# Shaping a minibinder against an ASCH domain protein

The chemical problem at this site is to cover exposed aliphatic and aromatic side chains without stranding the polar groups among them, which need new partners once water is displaced. The target is an ASCH domain-containing protein from Gammaproteobacteria, and the binder is an 80-residue miniprotein. Every structure and binding effect here is predicted by computer, not measured.

Target sequence: MKALSIRQPWAWLIVNGFKGVENRSWHTKYRGPILVHAAKGLTRREYDEAYRFVEGIDPLLAGMIPSFEVILRGGIVGFTHIINSVDQATADPWFVGPKGFILSTSGVLPFTPLKGRLSFFETGLGLSPRNKSFVLVPEEEL

Starting binder: DELDEDEPGLFLVQKTITLYKVKDGKKTVMRQVTNNYGIHPTLKKAKKFSDEITKAIEKNFSKYKGVEVVIDPELHRLDQ

Predicted complex (target, then binder):
């Protein structure tokens, strides 16, 4: 599957279904599922700025975010689906632009360490149904 | 209890955090998430880490009136 590397805590917000847009400087024609890779890079200042941004929207939601010390980084944390790519999403408090990928149907996955890359990248992994959820498996097993 | 808490292993710390709105003695669920807090090398370390996280979350939400937090810890051994 394709993955997209997203910095924390934004990746956490997406896979838990709280943030329905991913801000980028570029458009995509891709529509369909992506794995959400939590980027390894994160400074305390970046985390604190993001925390304050979330707190300004929903202070109770901000309090549910794992702290800087414990938030998982450097691997796959979940999945979502890209359904559109837009220049404007006026009603969405998470949209800052200049462009946004509109997301739907997100889910959390067990953490899988993985090196991230720029833009979309192929992981060699895919989703396998398991009970009421999904697990990641090598694509050759699908 | 049957496990040696110092025995090496892969112990996943999870927590389900439930926020309730409390009004006139009635509680309604506002929001719920299940967070992963990593894999730890012993049961003892996983338990200690889990307890510290619970305390931090409880302290954070104690400042809000009309809200109650319930934290359900889960520890999972992955290497069996």

At the outset, the binder's second strand runs past target Trp12, Phe18 and Met64, while its helix meets target Leu60 and Val70. Mutations always refer to the binder, and each step is made in, and compared with, the best design so far.

## 1. p.Phe61Gln

The modeled complex suggests that p.Phe61Gln greatly loosens binding. In the binder's helix, Phe61 covers target Leu60, Gly63 and Met64, whereas glutamine finds no steady partner. A polar amide is probably a poor replacement for a ring on this nonpolar patch. Binder Arg31, Asn35 and Tyr37 also lose contacts, and the starting design stays.

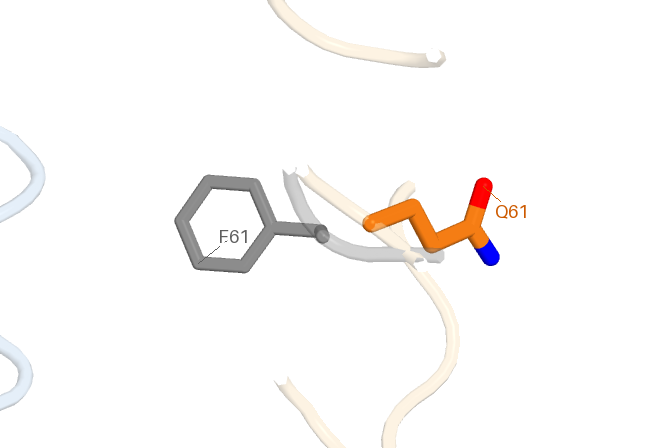
Close-up of p.Phe61Gln, with the old binder laid onto the new pose and no target residue near enough to draw; close-ups show old side chains in gray, new ones in orange and target residues in blue. Throughout, dashed lines are the polar contacts of just the one model drawn; the text goes by what most predictions agree on, which may be fewer bonds.

## 2. p.Leu12Asp and p.Lys21Arg

For p.Leu12Asp with p.Lys21Arg, predicted binding is higher. Neither first-strand position has a steady target contact before or after. Elsewhere, binder Asn36 gains a hydrogen bond to the backbone of target Leu109, so the benefit may be indirect. Both mutations carry forward.

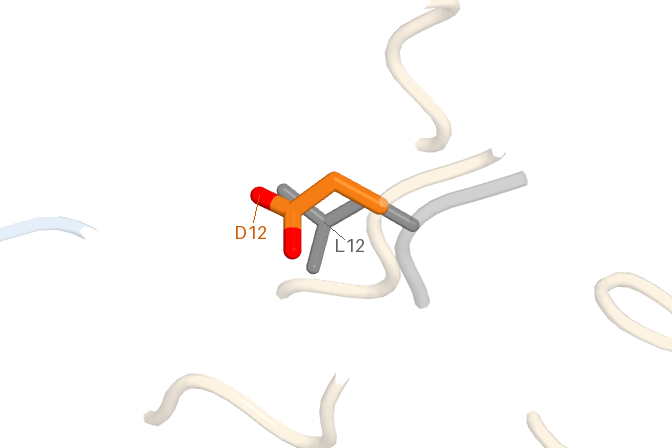
Close-up of p.Leu12Asp, with no target residue near enough to draw.

## 3. p.Val33Ile and p.Asn36Ser

Placed in the best design so far, p.Val33Ile and p.Asn36Ser shift predicted binding very unfavorably. On the second strand, Ile33 keeps valine's contacts with target Trp12, Phe18 and Met64 and adds Asn16. Ser36 loses the bond to target Leu109 and only grazes Leu72. Serine may be too short, or isoleucine too bulky. Neither is kept.

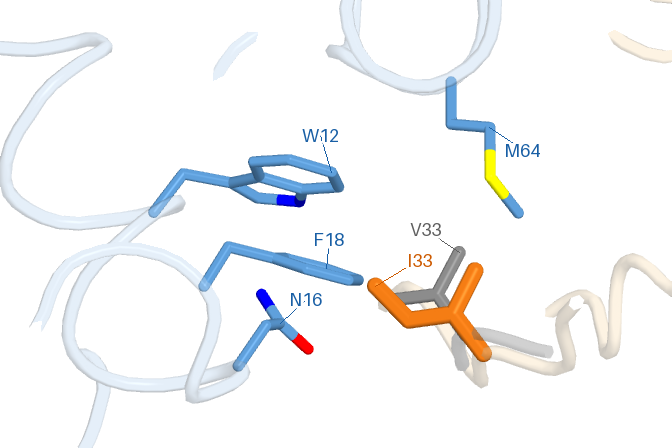
Close-up of p.Val33Ile with target Trp12, Asn16, Phe18 and Met64.

## 4. p.Asn35Asp and p.Asn36Gln

For modeled binding, p.Asn35Asp with p.Asn36Gln is harmful. Asp35 still hydrogen-bonds to target Trp12 but loses Pro66 and the bond to Met64's backbone, plausibly because a carboxylate cannot donate as an amide does. The longer Gln36 bonds to the backbones of target Leu109 and Phe111 and touches Pro110. Despite that added reach, the pair is dropped.

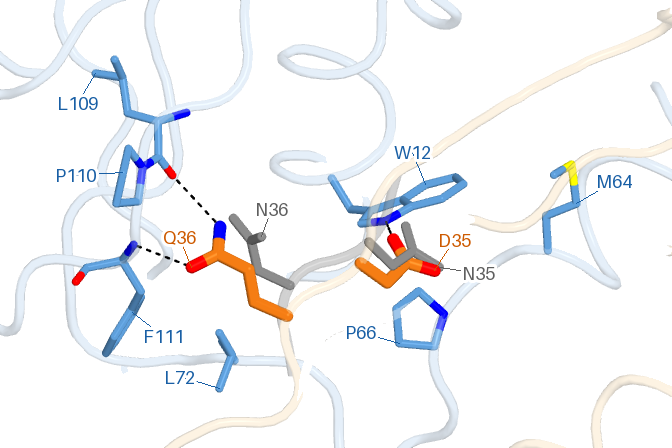
Close-up of p.Asn35Asp and p.Asn36Gln with target residues including Trp12, Met64, Pro66, Leu109 and Phe111.

## 5. p.Asn35Val

The short version for p.Asn35Val: likely better binding. Valine gives up asparagine's hydrogen bonds and rests against target Trp12 and Phe18. The pose shifts, bringing binder Leu10 to target Pro110 and letting binder Asn36's backbone bond to target Trp12. A branched, strand-favoring side chain may suit these rings, though the rearrangement could matter as much. Val35 carries forward.

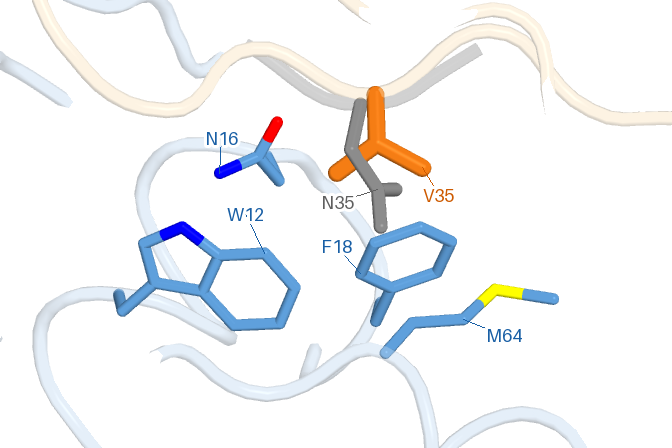
Close-up of p.Asn35Val, with the old binder laid onto the new pose, beside target Trp12, Asn16, Phe18 and Met64.

## 6. p.Val33Ala and p.Tyr37Asp

Provided p.Val33Ala and p.Tyr37Asp are present, the binder's hold is expected to tighten. Position 33 moves from target Phe18 and Met64 to Trp12 and Phe18. In the loop, Tyr37's contacts with target Trp12, Met64 and Pro66 give way to Asp37 merely brushing Leu72. The pose shifts again, and binder Thr34's backbone replaces Asn36's in bonding to target Trp12. Smaller side chains perhaps let the strand settle better. Both mutations stay.

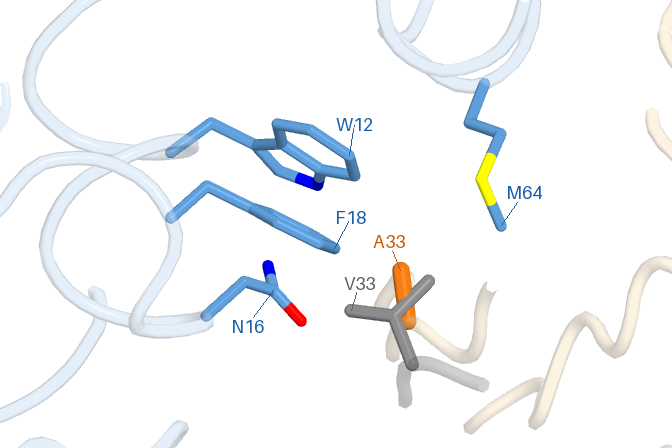
Close-up of p.Val33Ala, with the old binder laid onto the new pose, beside target Trp12, Asn16, Phe18 and Met64.

## 7. p.Thr34Ser

The modeled complex suggests that p.Thr34Ser loosens binding sharply. Thr34 lies against target Val108 while its backbone bonds to Trp12 and Asn16; serine keeps only a faint contact with Asn16. The missing methyl group probably supplies both nonpolar contact and the branching that favors an extended strand. Thr34 is retained.

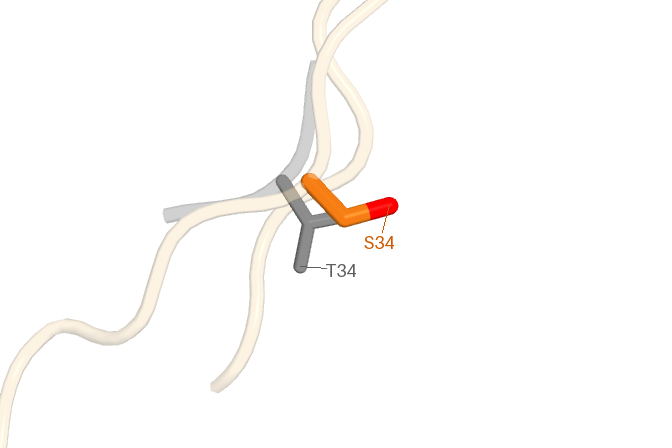
Close-up of p.Thr34Ser, with the old binder laid onto the new pose and no target residue near enough to draw.

## 8. p.Asp12Pro, p.Val35Ala and p.Gly38Ala

For p.Asp12Pro, p.Val35Ala and p.Gly38Ala together, predicted binding is much lower. Ala35 hardly reaches target Trp12 and Pro66, which valine now covers, while Ala38 in the loop makes firmer contact with target Leu72. Binder position 12 remains without a steady contact, but proline could disturb its strand. The causes cannot be separated, and all three are dropped.

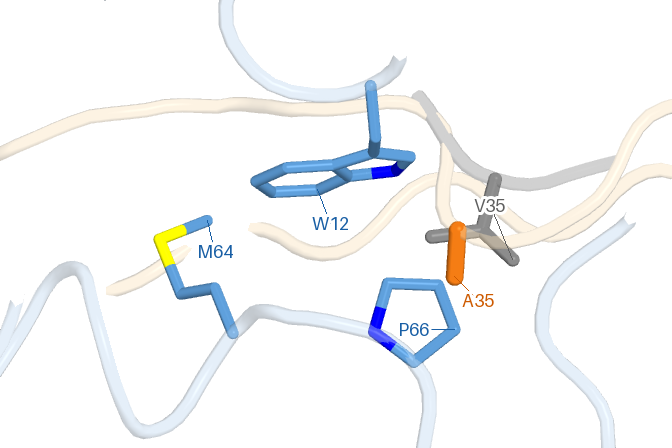
Close-up of p.Val35Ala with target Trp12, Met64 and Pro66.

## 9. p.Leu19Ile and p.Ala33Glu

Introducing p.Leu19Ile and p.Ala33Glu shifts predicted binding very unfavorably. Beforehand, first-strand Leu19 meets target Leu60 and Met64, and Ala33 sits against target Trp12 and Phe18. The variant cannot be placed reliably, so its contacts are unknown. Burying a carboxylate against those rings would be costly, though isoleucine may contribute. Neither is kept.

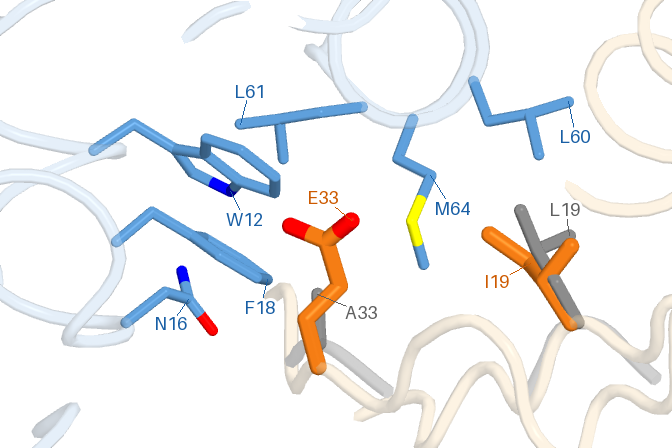
Close-up of p.Leu19Ile and p.Ala33Glu, laid onto the earlier design's pose, with target residues including Trp12, Phe18, Leu60 and Met64.

## 10. p.Val35Asn, p.Glu74Val and p.His76Leu

For modeled binding, the combination of p.Val35Asn, p.Glu74Val and p.His76Leu is beneficial. Position 35 trades nonpolar contact with target Trp12 and Pro66 for a hydrogen bond to Trp12. On the third strand, Leu76 reaches target Pro110, a fitting nonpolar partner, while position 74 still has no steady contact. Binder Asn36 regains its bond to target Leu109 as binder Thr34 loses its bond to target Trp12.

All three carry forward. Since valine was favored alone in step 5, asparagine's value may depend on context, or its companions may supply the gain.

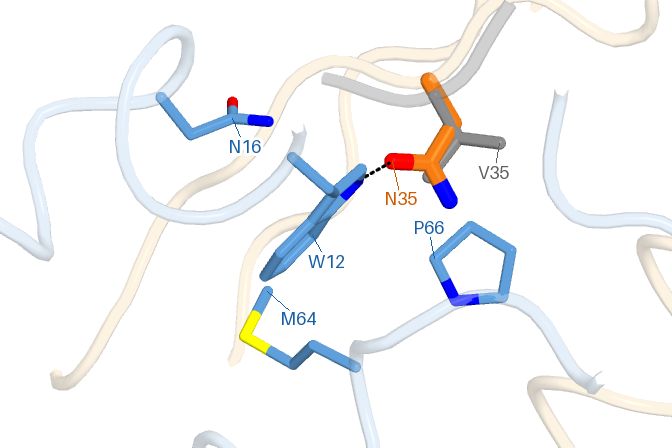
Close-up of p.Val35Asn with target Trp12, Asn16, Met64 and Pro66.

## 11. p.Ala33Thr and p.Ile39Arg

The short version for p.Ala33Thr with p.Ile39Arg: likely far worse binding. Thr33 adds target Met64 and a hydrogen bond to Asn16. In the loop, Arg39 keeps isoleucine's contact with target Pro113 but swaps nonpolar contact with Phe111 for bonds to its backbone and to Thr112. Binder Asn36 loses target Leu109. The new polar bonds may not repay the cost of shedding water, and the pair is dropped.

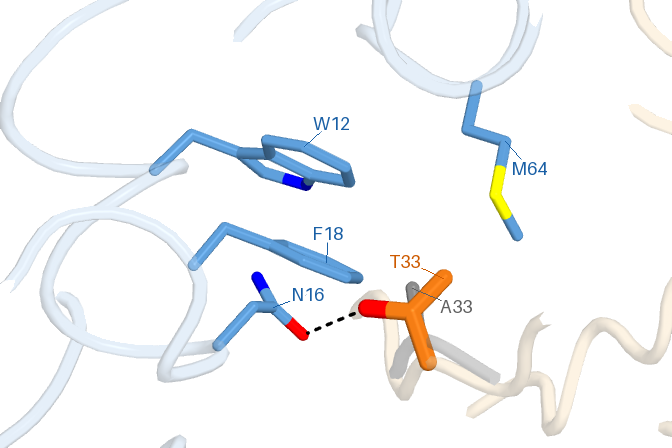
Close-up of p.Ala33Thr with target Trp12, Asn16, Phe18 and Met64.

## 12. p.Gln32Phe

With p.Gln32Phe present, the binder's hold is expected to loosen greatly. Second-strand Gln32 only skims target Phe18 and Met64, and phenylalanine has no steady contact. The pose shifts, and binder Asn35 loses its bond to target Trp12. The ring thus seems to disturb the strand's placement without gaining a partner. Gln32 stays.

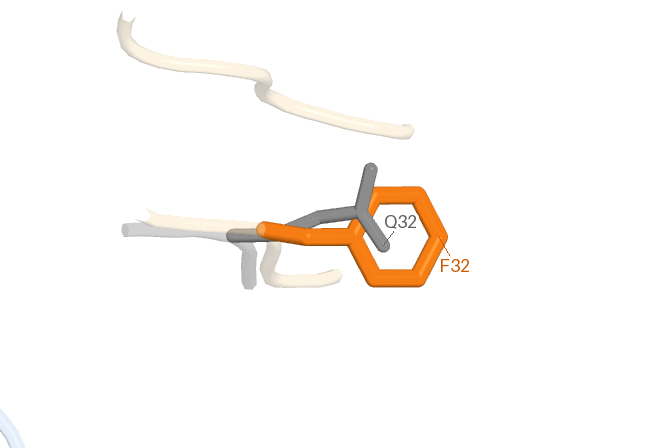
Close-up of p.Gln32Phe, with the old binder laid onto the new pose and no target residue near enough to draw.

## 13. p.Asp12Lys, p.Arg31Phe and p.Ile53Trp

Modeling suggests that p.Asp12Lys, p.Arg31Phe and p.Ile53Trp together loosen binding drastically. Beforehand, binder Asp12 grazes target Pro110, Arg31 forms a salt bridge with target Asp58 and touches Met64, and helical Ile53 meets target Val70. No trustworthy complex emerges for the variant. Phenylalanine cannot form that salt bridge and tryptophan may crowd the helix, but neither effect is isolated. None is kept.

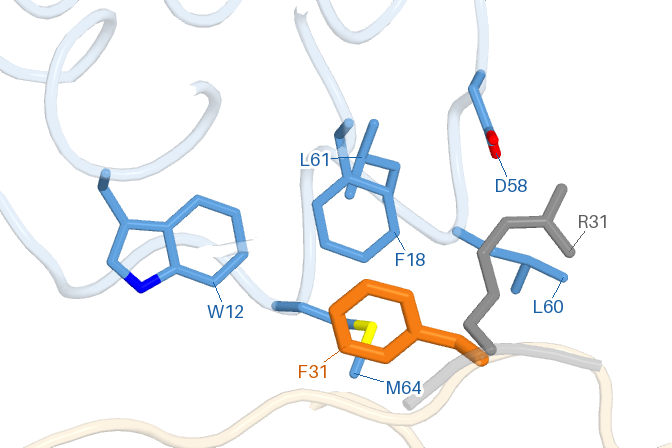
Close-up of p.Arg31Phe, laid onto the earlier design's pose, with target residues including Asp58, Leu60, Leu61 and Met64.

## 14. p.Asn36Ser and p.Tyr64Trp

For p.Asn36Ser with p.Tyr64Trp, predicted binding is lower. Trp64, in a binder loop, keeps tyrosine's contact with target Leu60 and adds Pro59. Ser36 loses the bond to target Leu109, only brushing Leu72 and Phe111. This echoes step 3 and hints that serine lacks the reach, although it is never tested alone. Both are dropped.

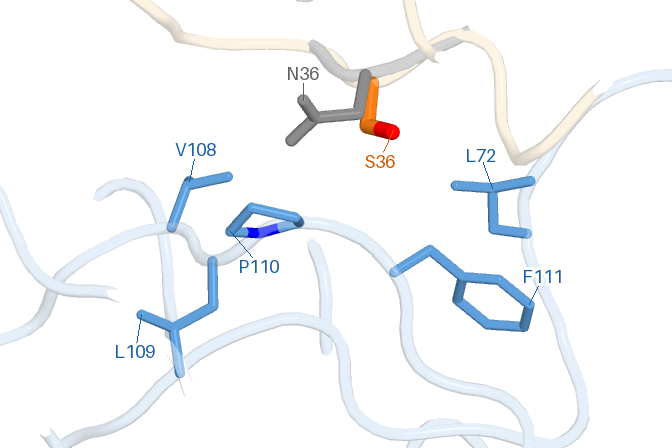
Close-up of p.Asn36Ser with target Leu72, Val108, Leu109, Pro110 and Phe111.

## 15. p.Asp37Thr and p.Gly38Leu

In the best design so far, p.Asp37Thr and p.Gly38Leu shift predicted binding very unfavorably. Both original loop residues only graze target Leu72. Thr37 stays peripheral, while Leu38 presses against target Leu72 and Phe111, and binder Ile39 loses target Pro113. The loop may need glycine's flexibility or small size to place Ile39. Neither mutation is kept.

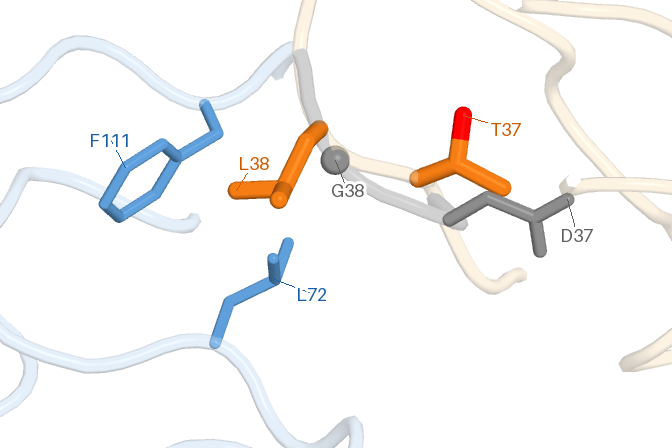
Close-up of p.Asp37Thr and p.Gly38Leu with target Leu72 and Phe111.

## 16. p.Asp12Glu, p.Ala33Arg and p.Ile53Leu

For modeled binding, the combination of p.Asp12Glu, p.Ala33Arg and p.Ile53Leu is severely harmful. The binder's position becomes too uncertain to assign contacts. The mutations at 12 and 53, near target Pro110 and Val70 respectively, are conservative. Suspicion therefore falls on the long, charged Arg33, which replaces a methyl group against target Trp12 and Phe18. All three are dropped.

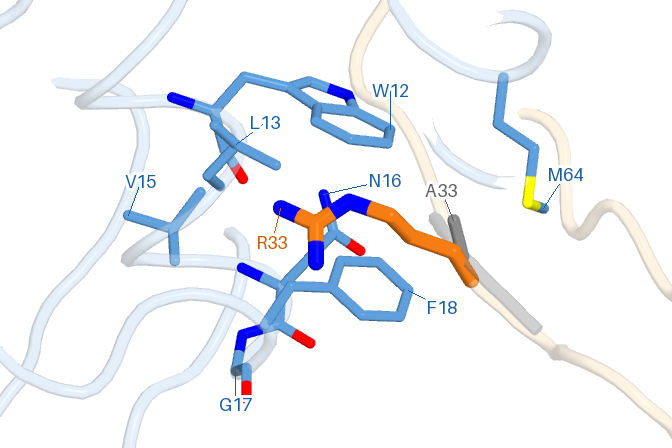
Close-up of p.Ala33Arg, laid onto the earlier design's pose, with target residues including Trp12, Asn16, Phe18 and Met64.

## 17. p.Gly38Leu, p.Asn60Leu and p.Phe61Met

The short version for p.Gly38Leu, p.Asn60Leu and p.Phe61Met: likely much worse binding. In the binder's helix, Leu60 touches target Gly63 but cannot make asparagine's bond to its backbone. Met61 keeps target Gly63 and Met64 but loses target Leu60. The pose shifts, with Leu38 meeting target Val70 while binder Ile53 loses that residue and binder Ile39 loses target Pro113. Both helix and loop appear disturbed, and none of the mutations is kept.

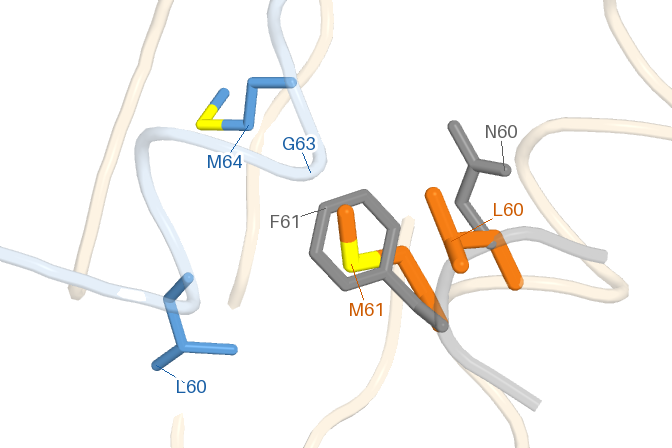
Close-up of p.Asn60Leu and p.Phe61Met with target Leu60, Gly63 and Met64.

## The resulting design

The best design overall comes from step 10. It carries p.Leu12Asp, p.Lys21Arg, p.Val33Ala, p.Tyr37Asp, p.Glu74Val and p.His76Leu, with position 35 back at asparagine. Its interface is confidently modeled, and it is predicted to bind far better than the starting design.

Final binder: DELDEDEPGLFDVQKTITLYRVKDGKKTVMRQATNNDGIHPTLKKAKKFSDEITKAIEKNFSKYKGVEVVIDPVLLRLDQ

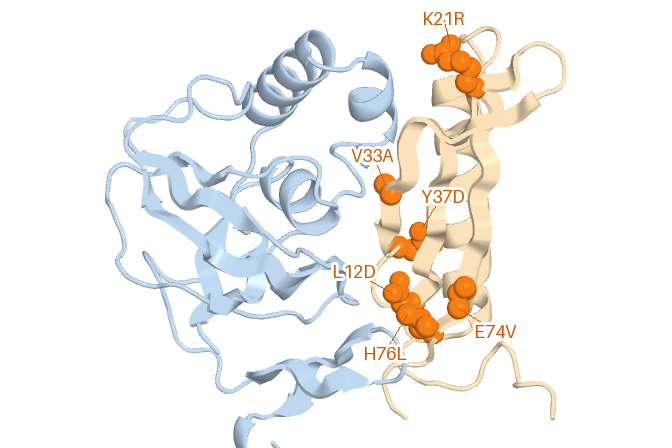
The whole final complex, with the target in pale blue, the binder in pale orange and side chains that differ from the start as orange spheres.

## What this target wants

The predictions favor a closely fitted second strand: small Ala33 against target Trp12 and Phe18, branched Thr34 against target Val108, and Asn36 reaching target Leu109's backbone. Binder position 35 accepts valine or asparagine beside target Trp12, depending on context, and binder Arg31 supplies a positive charge for target Asp58.

Around this strand, they favor nonpolar cover. Aromatic binder Phe61, joined by Ile17, Leu19, Met30 and Tyr64, covers the target's Leu60 and Met64 patch. Binder Phe49 and Ile53 meet target Val70, binder Ile39 meets target Phe111 and Pro113, and binder Leu76 and Leu78 meet target Pro110. Binder Asn60 adds a bond to target Gly63's backbone.

The clearest things to avoid, each tested alone, are glutamine at binder position 61, serine at 34 and phenylalanine at 32. Evidence from combined mutations also argues against larger or charged residues at 33, serine at 36 and replacing Gly38. Extra contacts often accompany weaker predicted binding, so the predictions favor additions that leave the existing fit intact.